# Mutations in a minibinder designed against Yarrowia YALI0D11125p

The target was YALI0D11125p, a protein from the yeast Yarrowia, represented by a sequence that may cover only one domain.

Target sequence: MSFPTTPRINSGLLGDFYGKTVRIIGKVESQDGEIVNLDANGPVKVKSDGSDYVVGHFYEVVGKVEGSDQIVGLTATDFGENINPEQVKKLVGYCQKFPSVFGEA

Starting minibinder, 82 residues: MSLEEKAEKLKKKIVEKFGLKEENVRVAVIRDGDDILIAGIILDKEGKTFLFAYNVDDKKLQVIAPKSQQKYVEAILEFLNQ

The target's site comprised a helical stretch from Gln87 to Phe102, strand residues Ile25 and Phe79, and an N-terminal loop bearing Phe3 and Arg8. The binder covered this largely hydrophobic surface with four strands. All structures and outcomes came from computational prediction rather than measurement, and real binding may differ.

Every mutation was made in the binder, and each design was built on and compared with the running best, initially the starting sequence.

## 1. Position 62

Isoleucine in place of Gln62 left predicted affinity about the same. In the fourth strand, glutamine had packed against target Gln87 and Lys90; isoleucine did likewise and also reached Leu91. The added hydrophobic contact brought no evident benefit, and the starting sequence remained the running best.

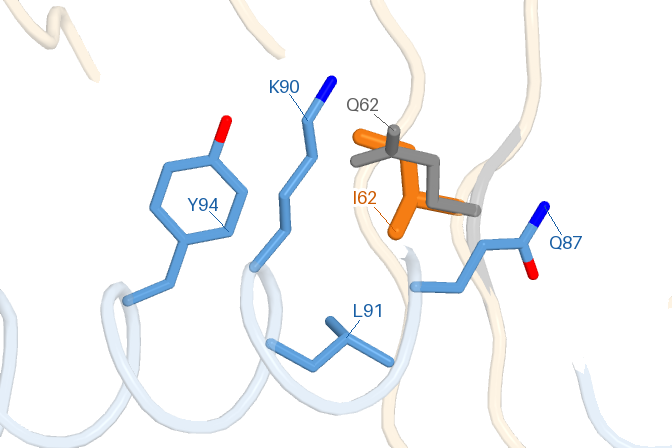
Isoleucine (new side chain, orange) in place of Gln62 (old, gray), with target Gln87, Lys90 and Leu91 (blue). Each close-up shows one of several predicted models, with close polar atoms joined by dashes; the text goes by what most predictions agree on, which may be fewer bonds.

## 2. Position 51

With isoleucine in place of Leu51, predicted binding was essentially unchanged. Both isomers rested against target Arg8 and Phe102 from the third strand, suggesting tolerance of either branching pattern. Binder Arg26 gained a hydrogen bond to the target while Val63 lost one. Leucine was retained.

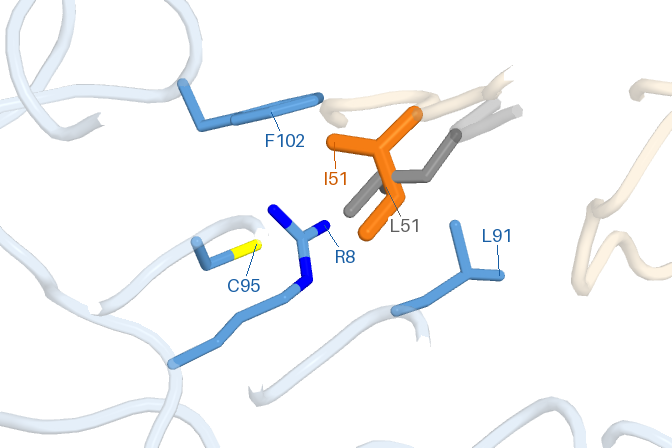
Isoleucine in place of Leu51, with target Arg8, Leu91, Cys95 and Phe102.

## 3. Position 26

Valine in place of Arg26 was predicted to impair binding. The long arginine had reached from the first strand to target Phe3, whereas valine met Val101 instead. Binder Leu43 also lost target Met1 and Ser2, so arginine may have helped hold the target's N-terminus. It was kept.

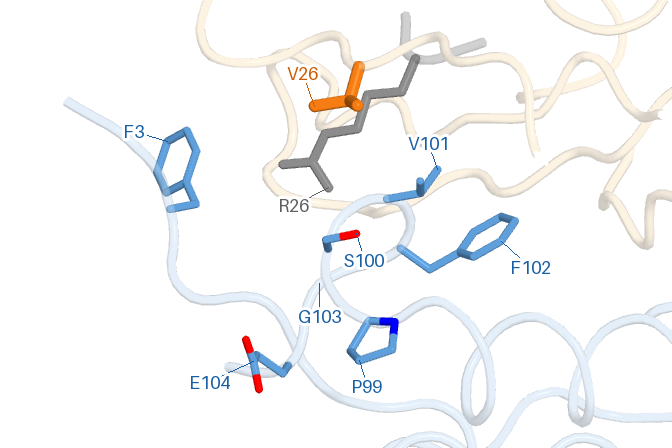
Valine in place of Arg26, with target Phe3 and residues Pro99 to Glu104.

## 4. Positions 46 and 52

Predicted affinity was lower with phenylalanine in place of Glu46 and arginine in place of Phe52. Loop residue 46 lost its faint contact with target Met1, and strand residue 52, which had grazed Leu91 and Phe102, now grazed only Phe102. Losing an aromatic strand residue may have unsettled the binder's fold, but neither mutation was tested alone. Both were dropped.

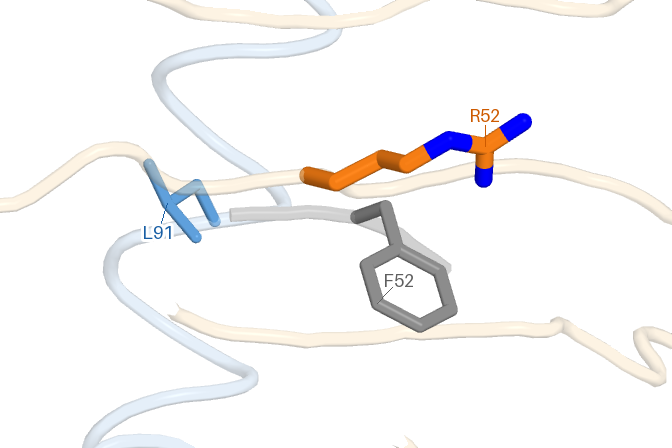
Arginine in place of Phe52, with target Leu91.

## 5. Position 53

Glutamate in place of Ala53 lowered predicted affinity. This third-strand alanine had sat against target Tyr94; glutamate gave that up for a salt bridge to Lys90. The ion pair probably did not repay the cost of fitting a larger, charged group beside the helix's hydrophobic face, and alanine stayed.

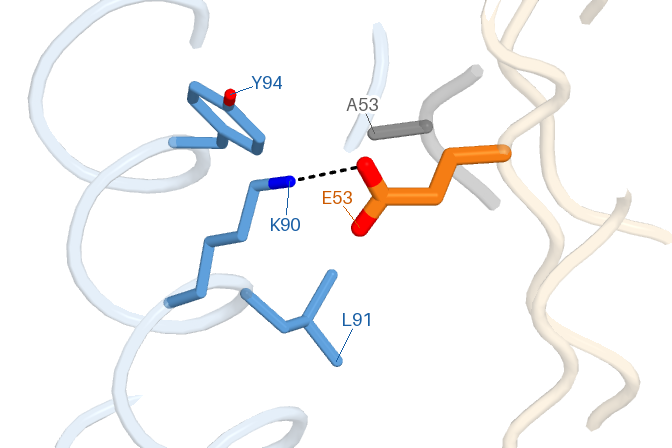
Glutamate in place of Ala53, with target Lys90, Leu91 and Tyr94.

## 6. Positions 24 and 37

Leucine in place of Asn24, with phenylalanine in place of Leu37, made little difference to predicted affinity. Loop residue 24 remained only loosely associated with the target's N-terminus. In the second strand, phenylalanine lay against target Tyr94 as leucine had, so the ring found no new partner. Neither mutation was retained.

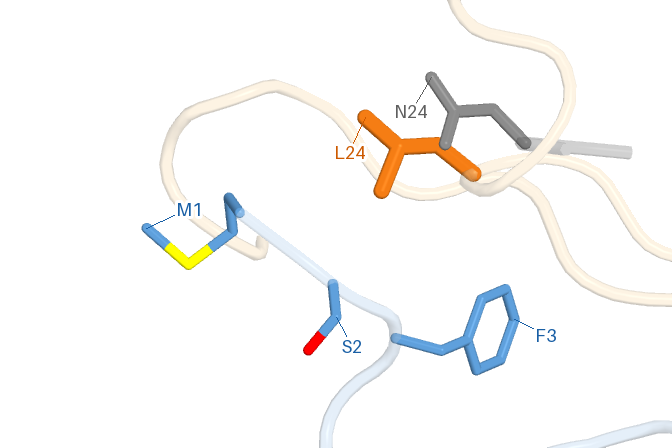
Leucine in place of Asn24, with target Met1, Ser2 and Phe3.

## 7. Position 37

Threonine in place of Leu37 gave a lower predicted affinity. Packing against target Tyr94 was exchanged for a hydrogen bond to it, and binder Val63 lost its backbone hydrogen bond to target Gln87. That distant loss may have mattered, although the contacts did not establish a cause. The design was set aside.

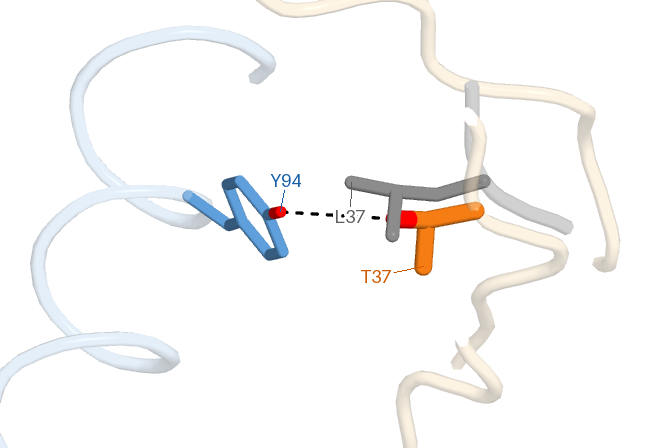
Threonine in place of Leu37, with target Tyr94.

## 8. Positions 23 and 32

Together, leucine in place of Glu23 and methionine in place of Asp32 were predicted to impair binding. Loop residue 23 only brushed target Phe3 in either form. In the first strand, methionine preserved aspartate's packing on target Tyr94 and Phe98 and lay against Lys97, but could not form the salt bridge to it. That loss was a plausible, unisolated cause, and the pair was discarded.

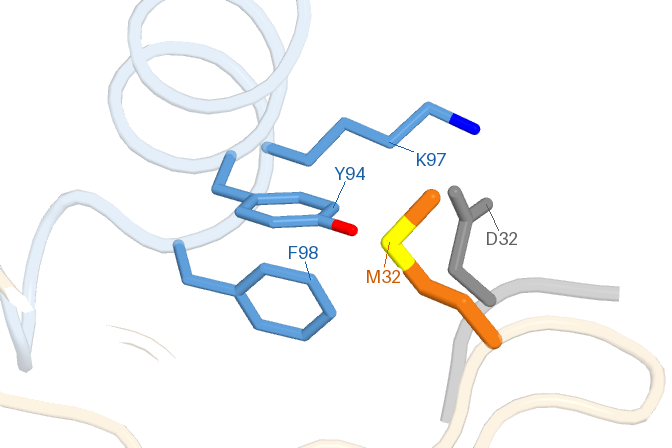
Methionine in place of Asp32, with target Tyr94, Lys97 and Phe98.

## 9. Positions 65 and 69

Predicted affinity held roughly level with glutamate in place of Ala65 and aspartate in place of Gln69. The longer loop residue 65 packed more fully against target Phe79 and Ile83, but binder Pro66 lost Phe79, perhaps offsetting the gain. Helix residue 69 had no lasting target contact before or after. The running best was unchanged.

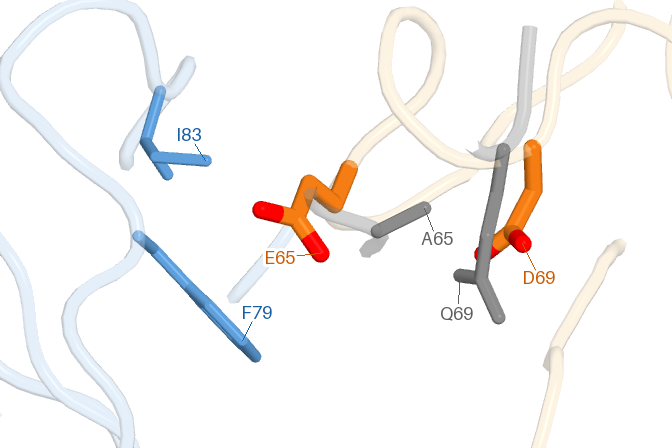
Glutamate in place of Ala65 and aspartate in place of Gln69, with target Phe79 and Ile83.

## 10. Position 51

Valine in place of Leu51 had no clear effect on predicted binding. The shorter side chain kept target Phe102 but no longer reached Arg8, suggesting that packing on Arg8 from here was dispensable. Leucine again stayed.

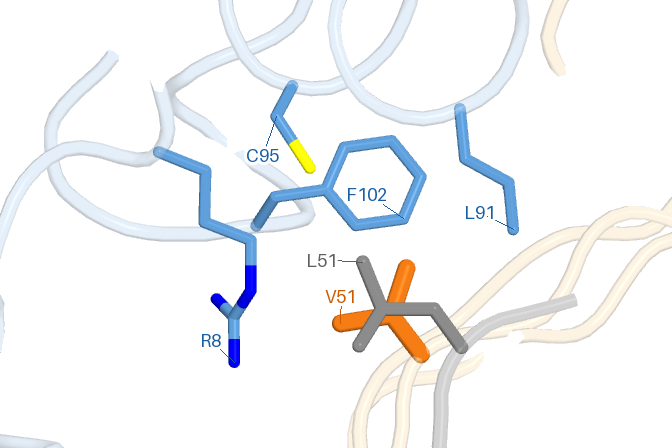
Valine in place of Leu51, with target Arg8, Leu91, Cys95 and Phe102.

## 11. Positions 23 and 48

Glutamine in place of Glu23, with tyrosine in place of Lys48, was predicted to improve binding. Lysine had made no stable target contact from the third strand, whereas tyrosine packed against target Thr77, and binder Leu51 gained target Leu91. Gln23 only skimmed target Met1 and Phe3. The aromatic ring may have usefully extended the interface, though the two contributions could not be separated. This design became the running best.

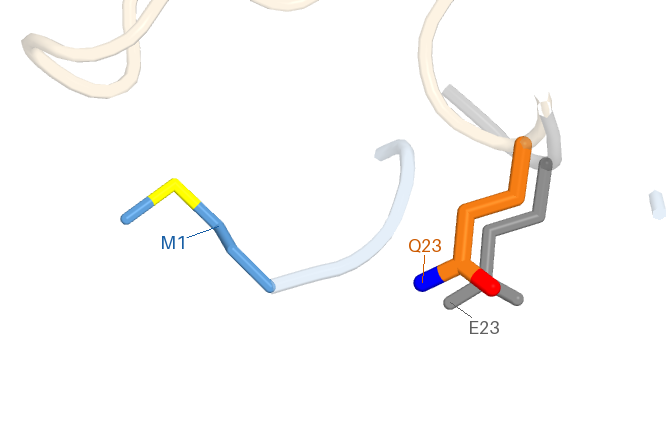
Glutamine in place of Glu23, with target Met1.

## 12. Positions 30 and 44

With asparagine in place of Ile30 and glycine in place of Asp44, predicted affinity was lower. First-strand Ile30 had bridged target Tyr94 and Phe98; asparagine kept only Phe98. Residue 44, in the second strand, lost its marginal contact with target Met1, and binder Thr49 let go of target Pro4 and Arg8. Either polarity beside the aromatic rings or a more flexible strand could have been responsible. Both mutations were dropped.

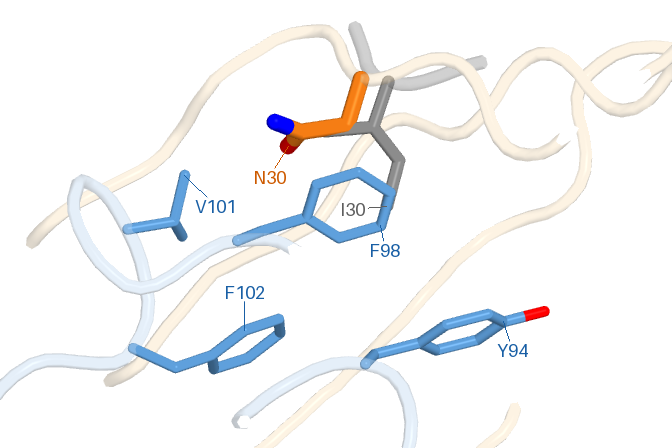
Asparagine in place of Ile30, with target Tyr94, Phe98, Val101 and Phe102.

## 13. Position 49

Glutamate in place of Thr49 was predicted to impair binding. The third-strand threonine had packed on target Pro4 and hydrogen-bonded to Arg8. Glutamate formed salt bridges with target Arg8 and Arg23 but shifted from Pro4 to Thr5, while binder Leu43 lost target Met1 and Ser2. The longer side chain may have displaced the N-terminal loop, and threonine was kept.

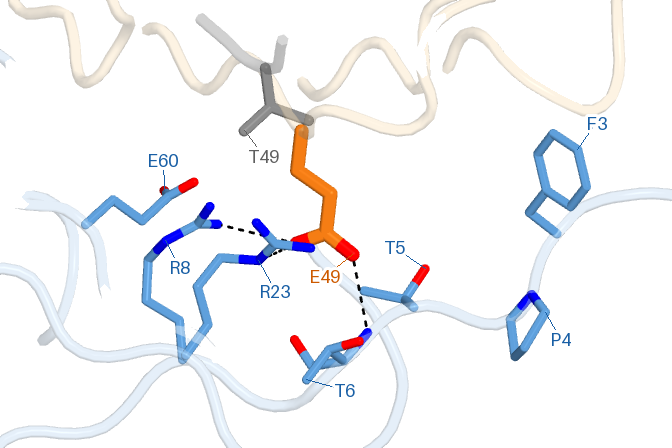
Glutamate in place of Thr49, with target Pro4, Thr5, Arg8 and Arg23.

## 14. Position 63

Predicted affinity was higher with serine in place of Val63. Both residues made the same backbone hydrogen bond from the fourth strand to target Gln87, and elsewhere binder Ile30 lost target Tyr94. The contacts therefore did not explain the gain. Ser63 joined Gln23 and Tyr48 in the running best.

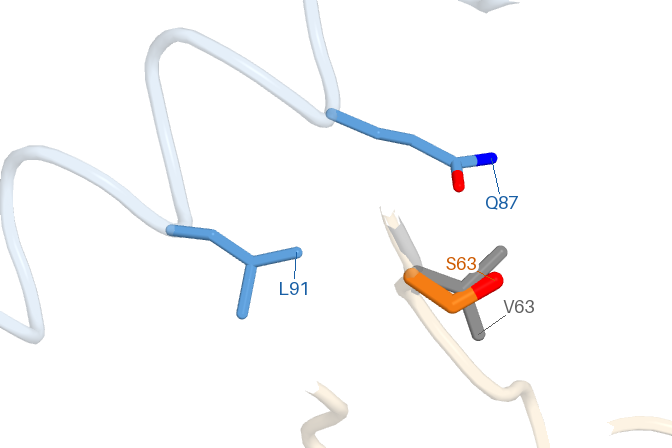
Serine in place of Val63, with target Gln87 and Leu91.

## 15. Positions 49 and 64

Tyrosine in place of Thr49, combined with methionine in place of Ile64, lowered predicted affinity. Tyrosine packed on target Phe3, Pro4 and Arg23 but forfeited the hydrogen bond to Arg8. In the fourth strand, methionine retained isoleucine's contacts with target Ile25, Val88 and Leu91 but lost Phe79 and Ile83. Either loss might have accounted for the decline, and neither mutation was carried forward.

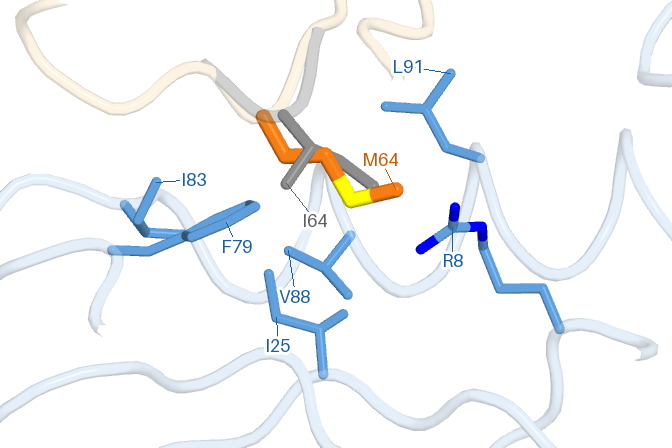
Methionine in place of Ile64, with target Ile25, Phe79, Ile83, Val88 and Leu91.

## 16. Position 61

Aspartate in place of Leu61 was predicted to impair binding severely. This fourth-strand leucine had scarcely met target Gln87. Aspartate gained a backbone hydrogen bond to it, but binder Gln62 and Ser63 lost their Gln87 contacts, and Tyr48 left target Thr77. Leucine, which was retained, may have supported the binder's own fold, a role poorly suited to a charged residue.

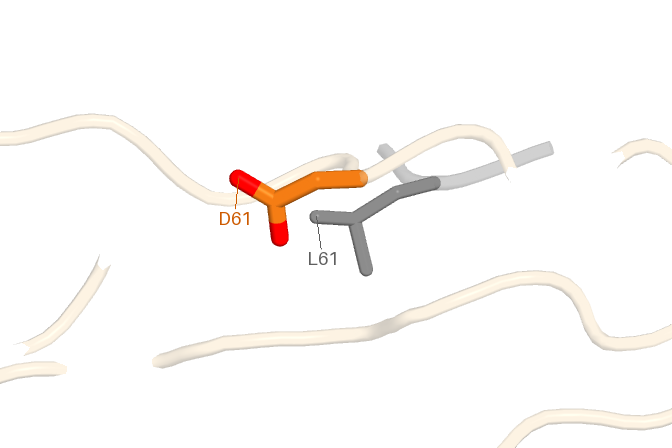
Aspartate in place of Leu61, with no target residue near enough to be drawn.

## 17. Position 51

With phenylalanine in place of Leu51, predicted affinity was much lower. The ring kept target Arg8 and Phe102 and added Ile25, Leu91 and Cys95, yet binder Ser63 lost its hydrogen bond to target Gln87. Since isoleucine and valine had been tolerated, the added contacts probably reflected crowding. The mutation was discarded.

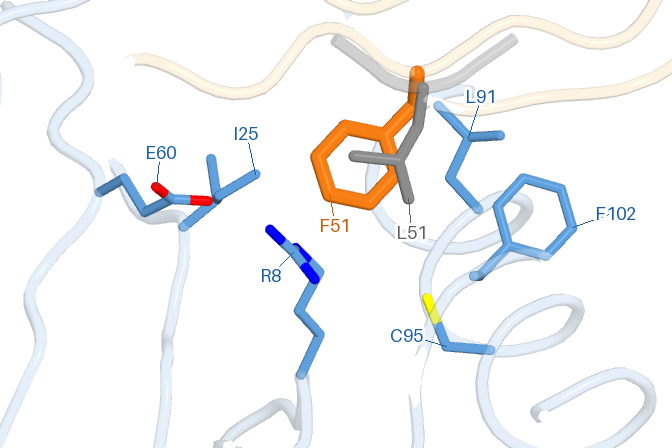
Phenylalanine in place of Leu51, with target Arg8, Ile25, Leu91, Cys95 and Phe102.

## 18. Positions 43 and 53

Phenylalanine in place of Leu43 and tyrosine in place of Ala53 sharply lowered predicted affinity. Second-strand Leu43 had packed on target Met1, Ser2 and Phe3; phenylalanine merely grazed Thr5, and binder Ile41 also lost Phe3. Tyr53 kept target Tyr94 and added Leu91. Excess bulk at either position could have disturbed the fit, and both were rejected.

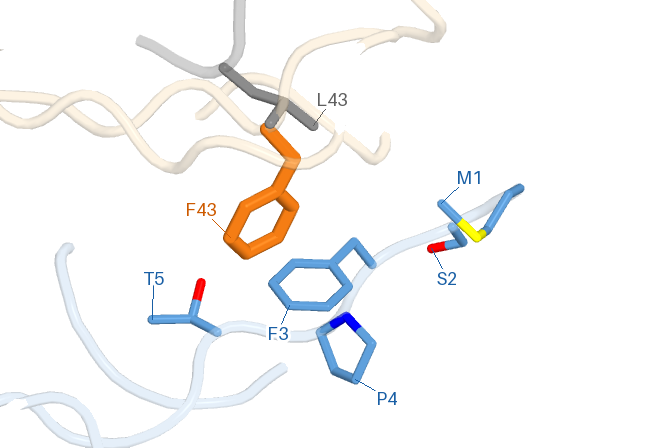
Phenylalanine in place of Leu43, with target residues Met1 to Thr5.

## 19. Position 37

Asparagine in place of Leu37 left predicted affinity little changed. Like threonine, it traded packing on target Tyr94 for a hydrogen bond, but here binder Ile30 regained Tyr94 and Asp35 formed a salt bridge with target Lys90. These may have compensated, so polarity alone did not explain the threonine result. Leucine was retained.

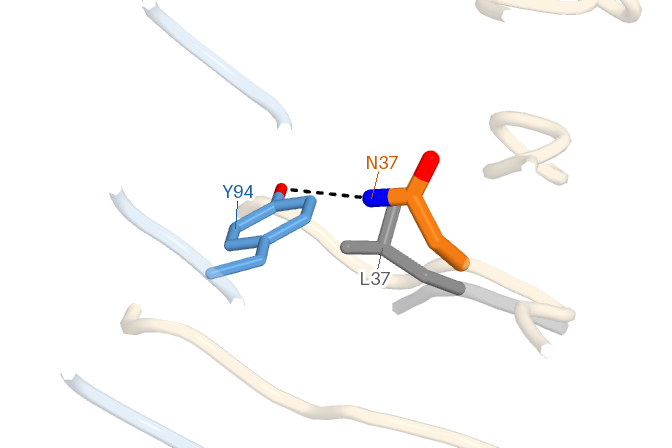
Asparagine in place of Leu37, with target Tyr94.

## Final design and preferences of the site

Design 14 was the overall best, carrying glutamine in place of Glu23, tyrosine in place of Lys48 and serine in place of Val63. Its predicted affinity was much higher than at the start, and its interface was modelled with confidence.

Final sequence: MSLEEKAEKLKKKIVEKFGLKEQNVRVAVIRDGDDILIAGIILDKEGYTFLFAYNVDDKKLQSIAPKSQQKYVEAILEFLNQ

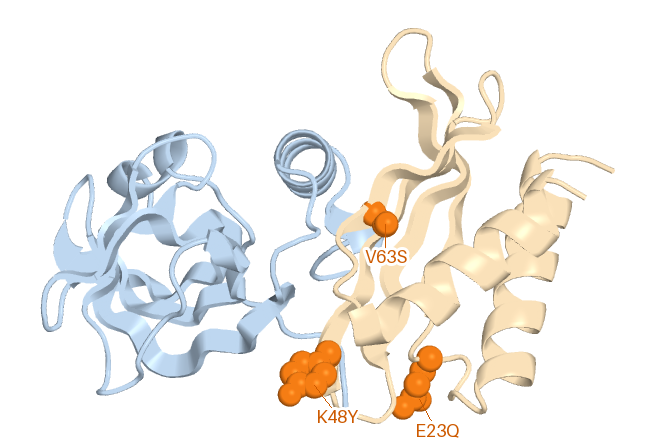
The final complex, with the target pale blue, the binder pale orange and side chains differing from the start as orange spheres.

The predictions favored aliphatic binder residues across the site's hydrophobic surface: Ile41 and Leu43 at target Phe3, Ile30 at Phe98, Ile64 among Ile25, Phe79, Ile83, Val88 and Leu91, and leucine, isoleucine or valine at position 51 against Phe102. Small Ala53 suited target Tyr94. Among polar binder residues, they favored long Arg26 at target Phe3 and the Val101 and Gly103 backbone, acidic Asp32 at Lys97, compact Thr49 at Arg8, and Ser63 beside Gln87. Aromatic Tyr48 at target Thr77 was favored together with Gln23. Evidence for positions 30, 32, 43, 48 and 64 came only from paired mutations, and position 41 was never varied.

The predictions disfavored an aromatic ring at binder position 51, aspartate at 61, glutamate at 49 or 53, valine at 26, threonine at 37, and paired aromatics at 43 and 53. Extra contacts or salt bridges did not reliably raise predicted affinity, particularly when the binder loosened its hold on the target's N-terminal loop or Gln87.